Mutations in a minibinder designed against a putative thioesterase

The target is a putative thioesterase superfamily protein from Megalodesulfovibrio gigas, and the sequence used may be one domain of it. Its site combines a strand, the face of a neighbouring helix and adjoining loops.

Target sequence: MVMSHQMLPEDANPYGSVHGGVILKHIDTTGGVAAMRHARTNVVTASIDRVDFLKPVRVGDLAIFTARLEYAGRTSMDVSVSVIGEDLITGRTQHCAQAMLTYVALDRDGHPIPVPPLLLETDEERQRSEAAAARRKRSAEDKKATRQRG

Starting 70-residue binder: SEIARLVREVFDGLVEVVDEEVRSVDLDRESRAIRVRLPSGEVLELSASRSRDGSVRLAGSLLEILRALQ

The target's strand runs from T45 to F53, and its helix presents G20, G21, L24, K25 and D28. The binder meets them with its first helix and the following loop (V10, D12), its fourth strand (S55 to A59) and its second helix (L62, L63, L66, R67). Mutations always refer to the binder. Nothing here is measured in a laboratory, as every structure and effect comes from computational prediction. Each candidate is made from the current lead, initially the starting design, and compared with it.

The first candidate combines A59P and R67K, and is predicted to hurt binding. The binder shifts to a different pose. A59 lies against target R50, whereas P59 only grazes target S47 and I48, and the hydrogen bond from R67 to the backbone of target T45 gives way to a salt bridge from K67 to target D28. Proline lacks a backbone NH and often disturbs strands, but either mutation could be responsible.

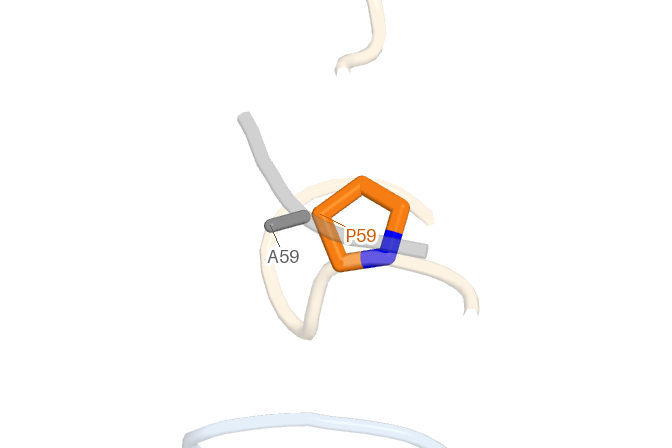
A59P, with the old binder laid onto the new pose and no target residue near enough to draw; close-ups show the old side chain in gray, the new in orange and target residues in blue. Throughout, dashed lines are the polar contacts of just the one model drawn; the description keeps to bonds found in a majority of the models.

The V56A variant is modelled as a much weaker binder than the current lead. V56 shares a backbone hydrogen bond with target F53, and with alanine no reliable complex emerges. Since alanine has the same backbone groups, valine's nonpolar bulk may be what holds this strand in position.

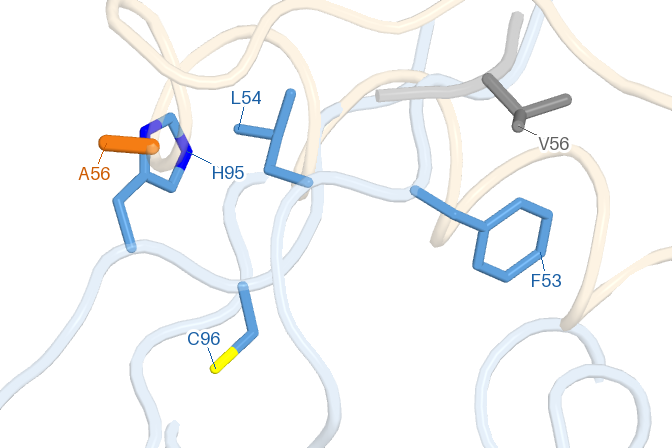
V56A overlaid on the lead's pose, near target F53, L54, H95 and C96.

For L63Q, predicted affinity is lower. L63, in the second helix, packs against target T45 and I48, while glutamine instead hydrogen bonds to the T45 backbone. One polar bond apparently fails to repay the lost nonpolar contact.

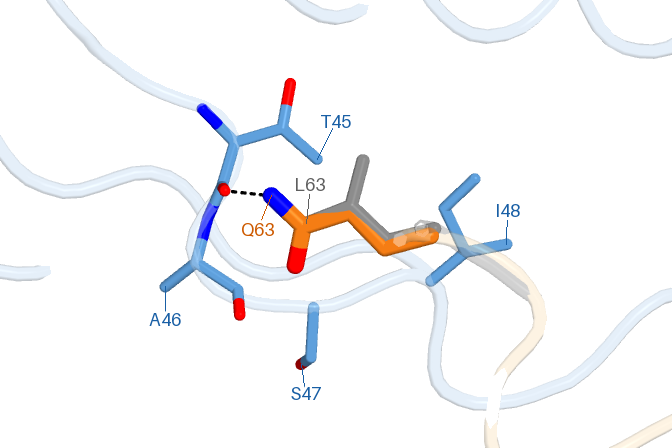
L63Q beside target T45, A46, S47 and I48.

Once S55Y is made, the computed interaction is severely undermined. S55 rests against target L54 at the start of the binder's fourth strand, and the tyrosine variant has no dependable placement. A large ring may be hard to accommodate beside this target loop.

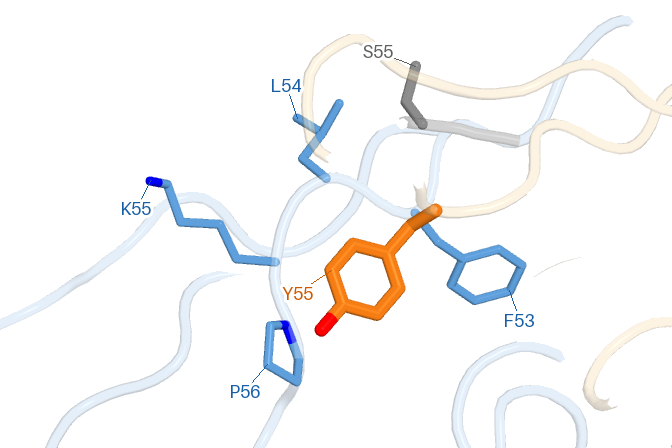
S55Y with target F53, L54, K55 and P56.

L62E is expected to hurt binding badly. L62, in the second helix, contacts target I48 and R50, and the glutamate variant cannot be docked with confidence. Although target R50 could offer a charge partner, burying a carboxylate against isoleucine probably costs more than such a pairing returns.

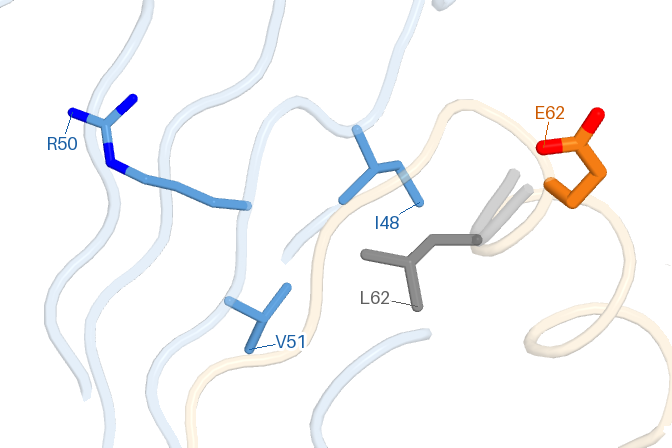
L62E overlaid on the lead's pose, near target I48, R50 and V51.

The A59G variant is predicted to bind about as well as the current lead. The contact between alanine and target R50 disappears, and glycine merely brushes target D49. The methyl group seems to contribute little, and the candidate is not kept.

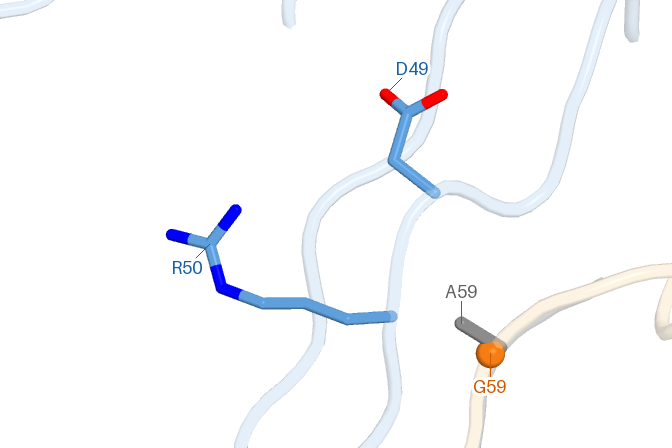
A59G next to target D49 and R50.

With D12G, modelled affinity is similar. The loop residue D12 both hydrogen bonds to and lies against target H19, which glycine scarcely reaches. This polar contact appears dispensable, but removing it gains nothing, so D12 stays.

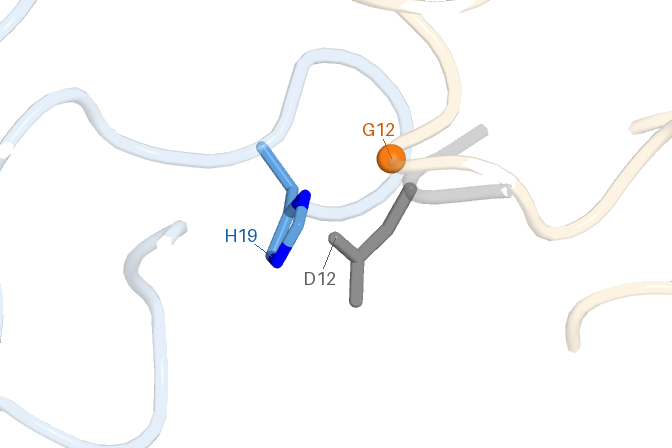
D12G next to target H19.

When L58Q and L63F are made together, the predicted interaction is greatly weakened. L58 pairs its backbone with target V51 and packs against target F53, while L63 covers target T45 and I48. The variant has no trustworthy pose. A polar amide may suit the aromatic neighbour poorly, or the new ring may crowd the helix, and the two cannot be separated here.

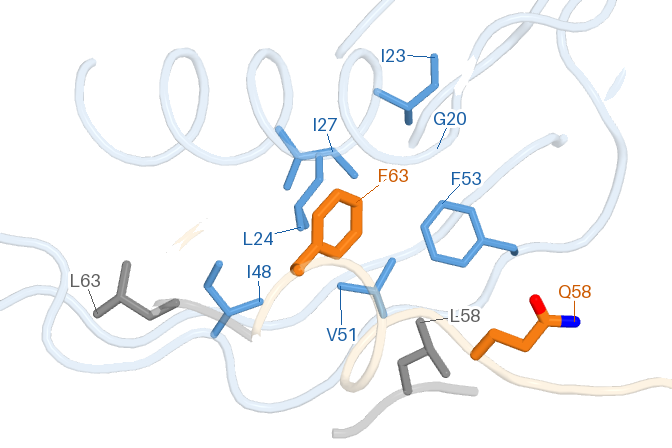
L58Q and L63F overlaid on the lead's pose, with target residues including L24, I48, V51 and F53.

The pairing of R57K and L66I is computed to harm binding greatly. On the strand, R57 forms a salt bridge with target D52 and lies against target R50 despite their like charges, whereas K57 only packs against D52. On the helix, L66 touches target L24, K25, D28 and I48, of which I66 retains just L24. Both substitutions are conservative, yet both shed contacts, and either loss could matter.

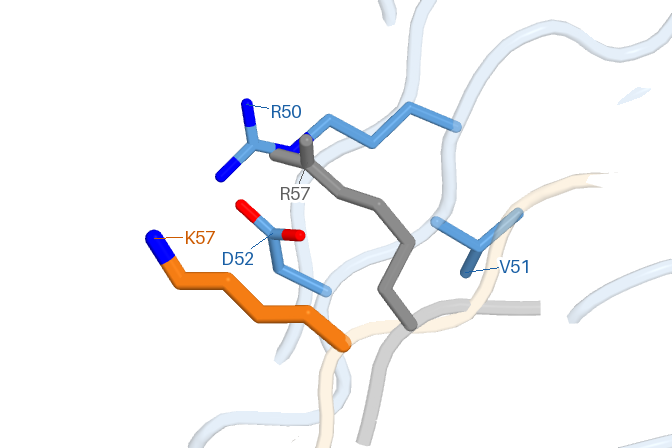
R57K with target R50, V51 and D52.

The variant carrying V56G and L66I is a far weaker predicted binder than the current lead. No convincing complex remains in which to trace the bond from position 56 to target F53 or the helix packing at 66. The result agrees with V56A, as glycine removes still more side chain, though L66I may contribute.

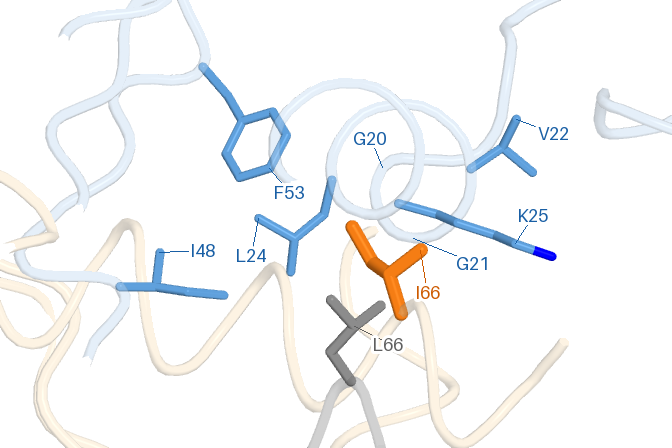
L66I overlaid on the lead's pose, with target residues including L24, K25 and I48.

For D12Q with R57Y, expected affinity is much lower. The original residues engage target H19 and D52, respectively, and the variant's binding mode is uncertain. Tyrosine cannot form the salt bridge, and position 12 tolerates glycine, so R57Y is the likelier cause, although it is not tested alone.

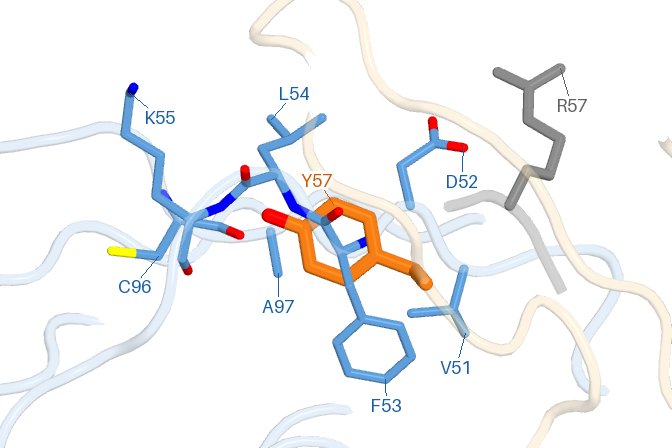
R57Y overlaid on the lead's pose, with target residues including D52, F53 and L54.

After V56K, the modelled interaction is sharply diminished. The backbone pairing with target F53 can no longer be placed reliably. Lysine is larger than valine but charged, which suggests that this position needs nonpolar character as well as size.

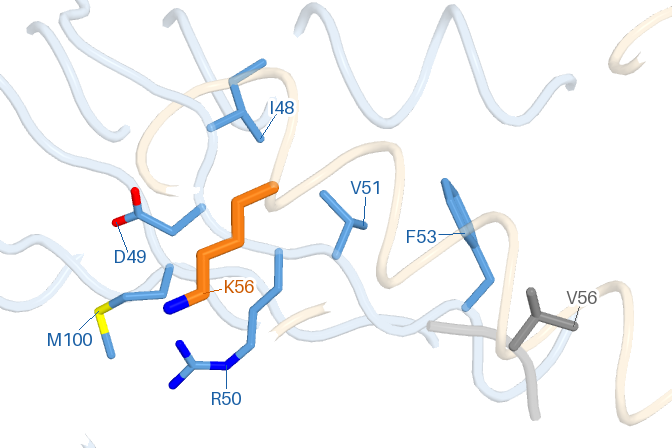
V56K overlaid on the lead's pose, with target residues including I48, V51 and F53.

L58F leaves predicted binding essentially unchanged. Like leucine, phenylalanine bonds through its backbone to target V51 and packs against target F53. Either large hydrophobic residue appears to serve, and the lead retains leucine.

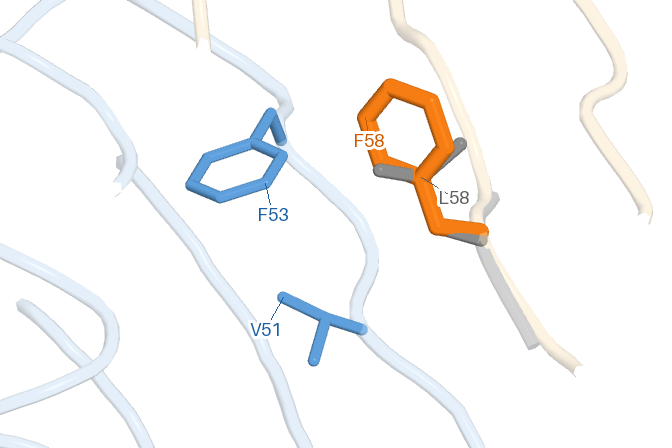
L58F with target V51 and F53.

The L62V variant is predicted to be a stronger binder than the current lead. Where leucine contacts target I48 and R50, valine contacts target L24 and I48, and binder L66 loses its contact with target D28. The shorter side chain may seat the helix better on this hydrophobic patch, a reading consistent with the poor result for glutamate. This candidate becomes the current lead.

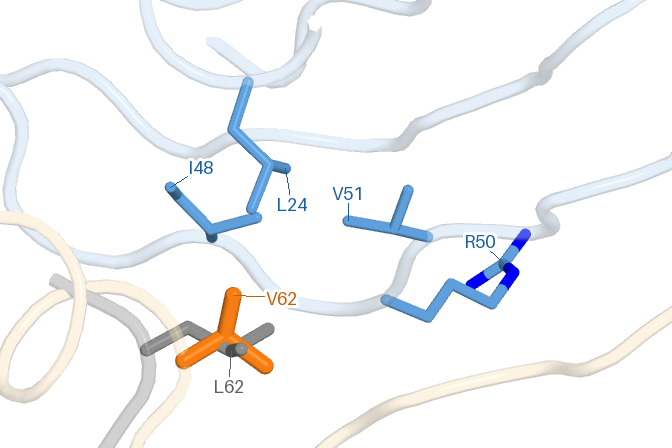
L62V among target L24, I48, R50 and V51.

With R50F and G60D, computed affinity is far lower. Binder position 50, in the third strand, has no persistent target contact as either residue. G60, in a loop, just reaches target I48, and D60 lightly touches target I48 and D49. These contacts explain little, though aspartate might repel D49 or restrict a turn that needs glycine.

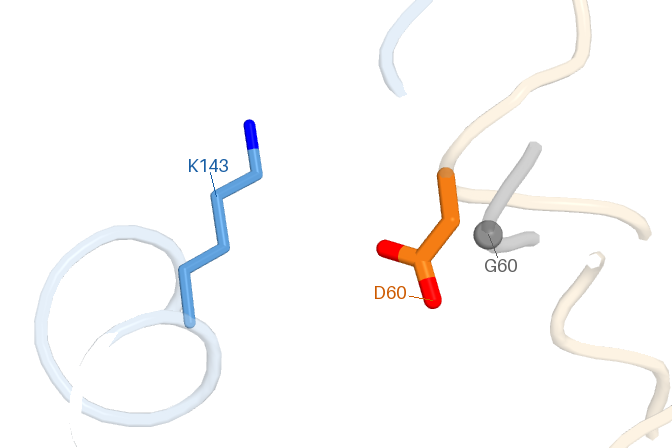
G60D with target K143.

Once V10L is made, the predicted interaction is preserved. Both residues, in the first helix, form backbone hydrogen bonds with target G20 and G21 and pack against target F53. Leucine gives up valine's packing on G20, while binder L66 picks up a contact with target K25. The changes may offset each other, and the mutation is not kept.

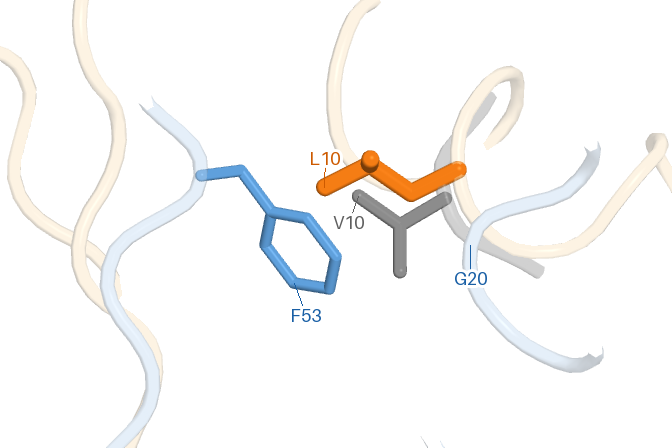
V10L with target G20 and F53.

Together, V10I and V56L are expected to help binding. I10 keeps the backbone bonds to target G20 and G21 and the packing on G20 and F53, and L56 keeps the backbone bond to target F53. The unchanged contacts do not explain the gain. Slightly larger nonpolar side chains may fill space better, but neither mutation can be credited alone. Both join L62V in the current lead.

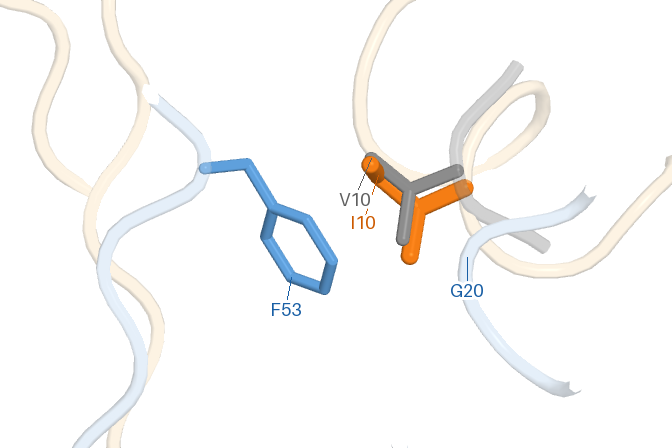
V10I with target G20 and F53.

The variant with L46V and S49T is modelled as binding much like the current lead. Both positions lie in the binder's third strand and make no lasting target contact before or after, which fits the neutral result. Neither mutation is carried forward.

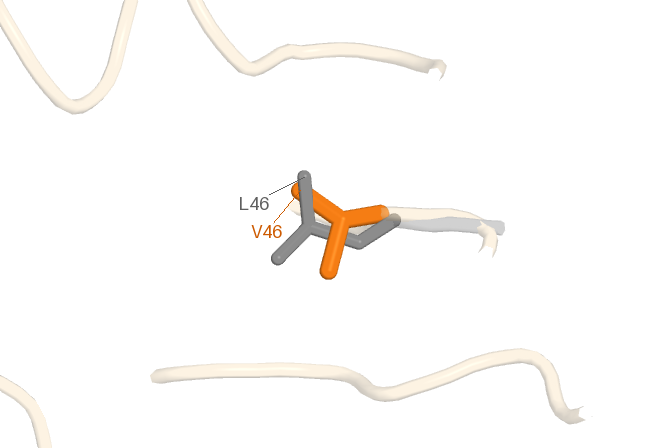
L46V, with no target residue near enough to draw.

The best design overall carries V10I, V56L and L62V. It is predicted to bind better than the starting design, with a confidently modelled interface.

Final sequence: SEIARLVREIFDGLVEVVDEEVRSVDLDRESRAIRVRLPSGEVLELSASRSRDGSLRLAGSVLEILRALQ

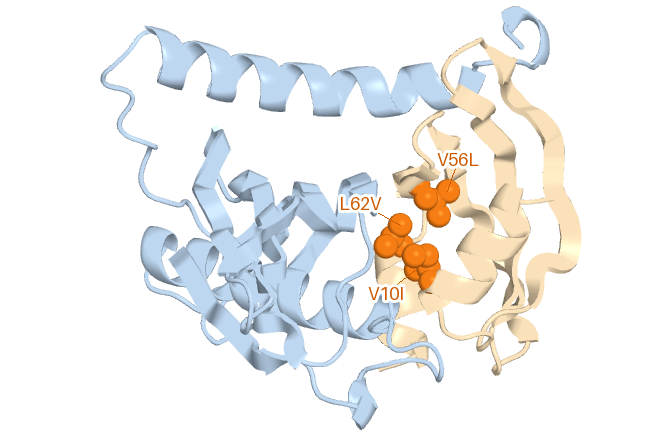
The final complex, with the target in pale blue, the binder in pale orange and side chains that differ from the start as orange spheres.

For this target, the predictions favor backbone hydrogen bonds supported by nonpolar packing. Binder positions 56 and 58 pair with target F53 and V51, and position 10 bonds to target G20 and G21. Valine or leucine suits 56, leucine or phenylalanine suits 58, and valine, leucine or isoleucine suits 10, with I10 and L56 favored as a pair. The patch around target L24 and I48 is best covered by valine at binder position 62 and leucine at 63, with binder F11 and L66 also resting on L24. Arginine at 57 supplies the salt bridge to target D52 and seems worth keeping, while positions 12 and 59 each tolerate glycine.

The predictions disfavor alanine or lysine at 56, tyrosine at 55, glutamate at 62 and glutamine at 63. Replacing R57, L66 or G60, or introducing P59 or Q58, also warrants caution, although those changes appear only alongside other mutations.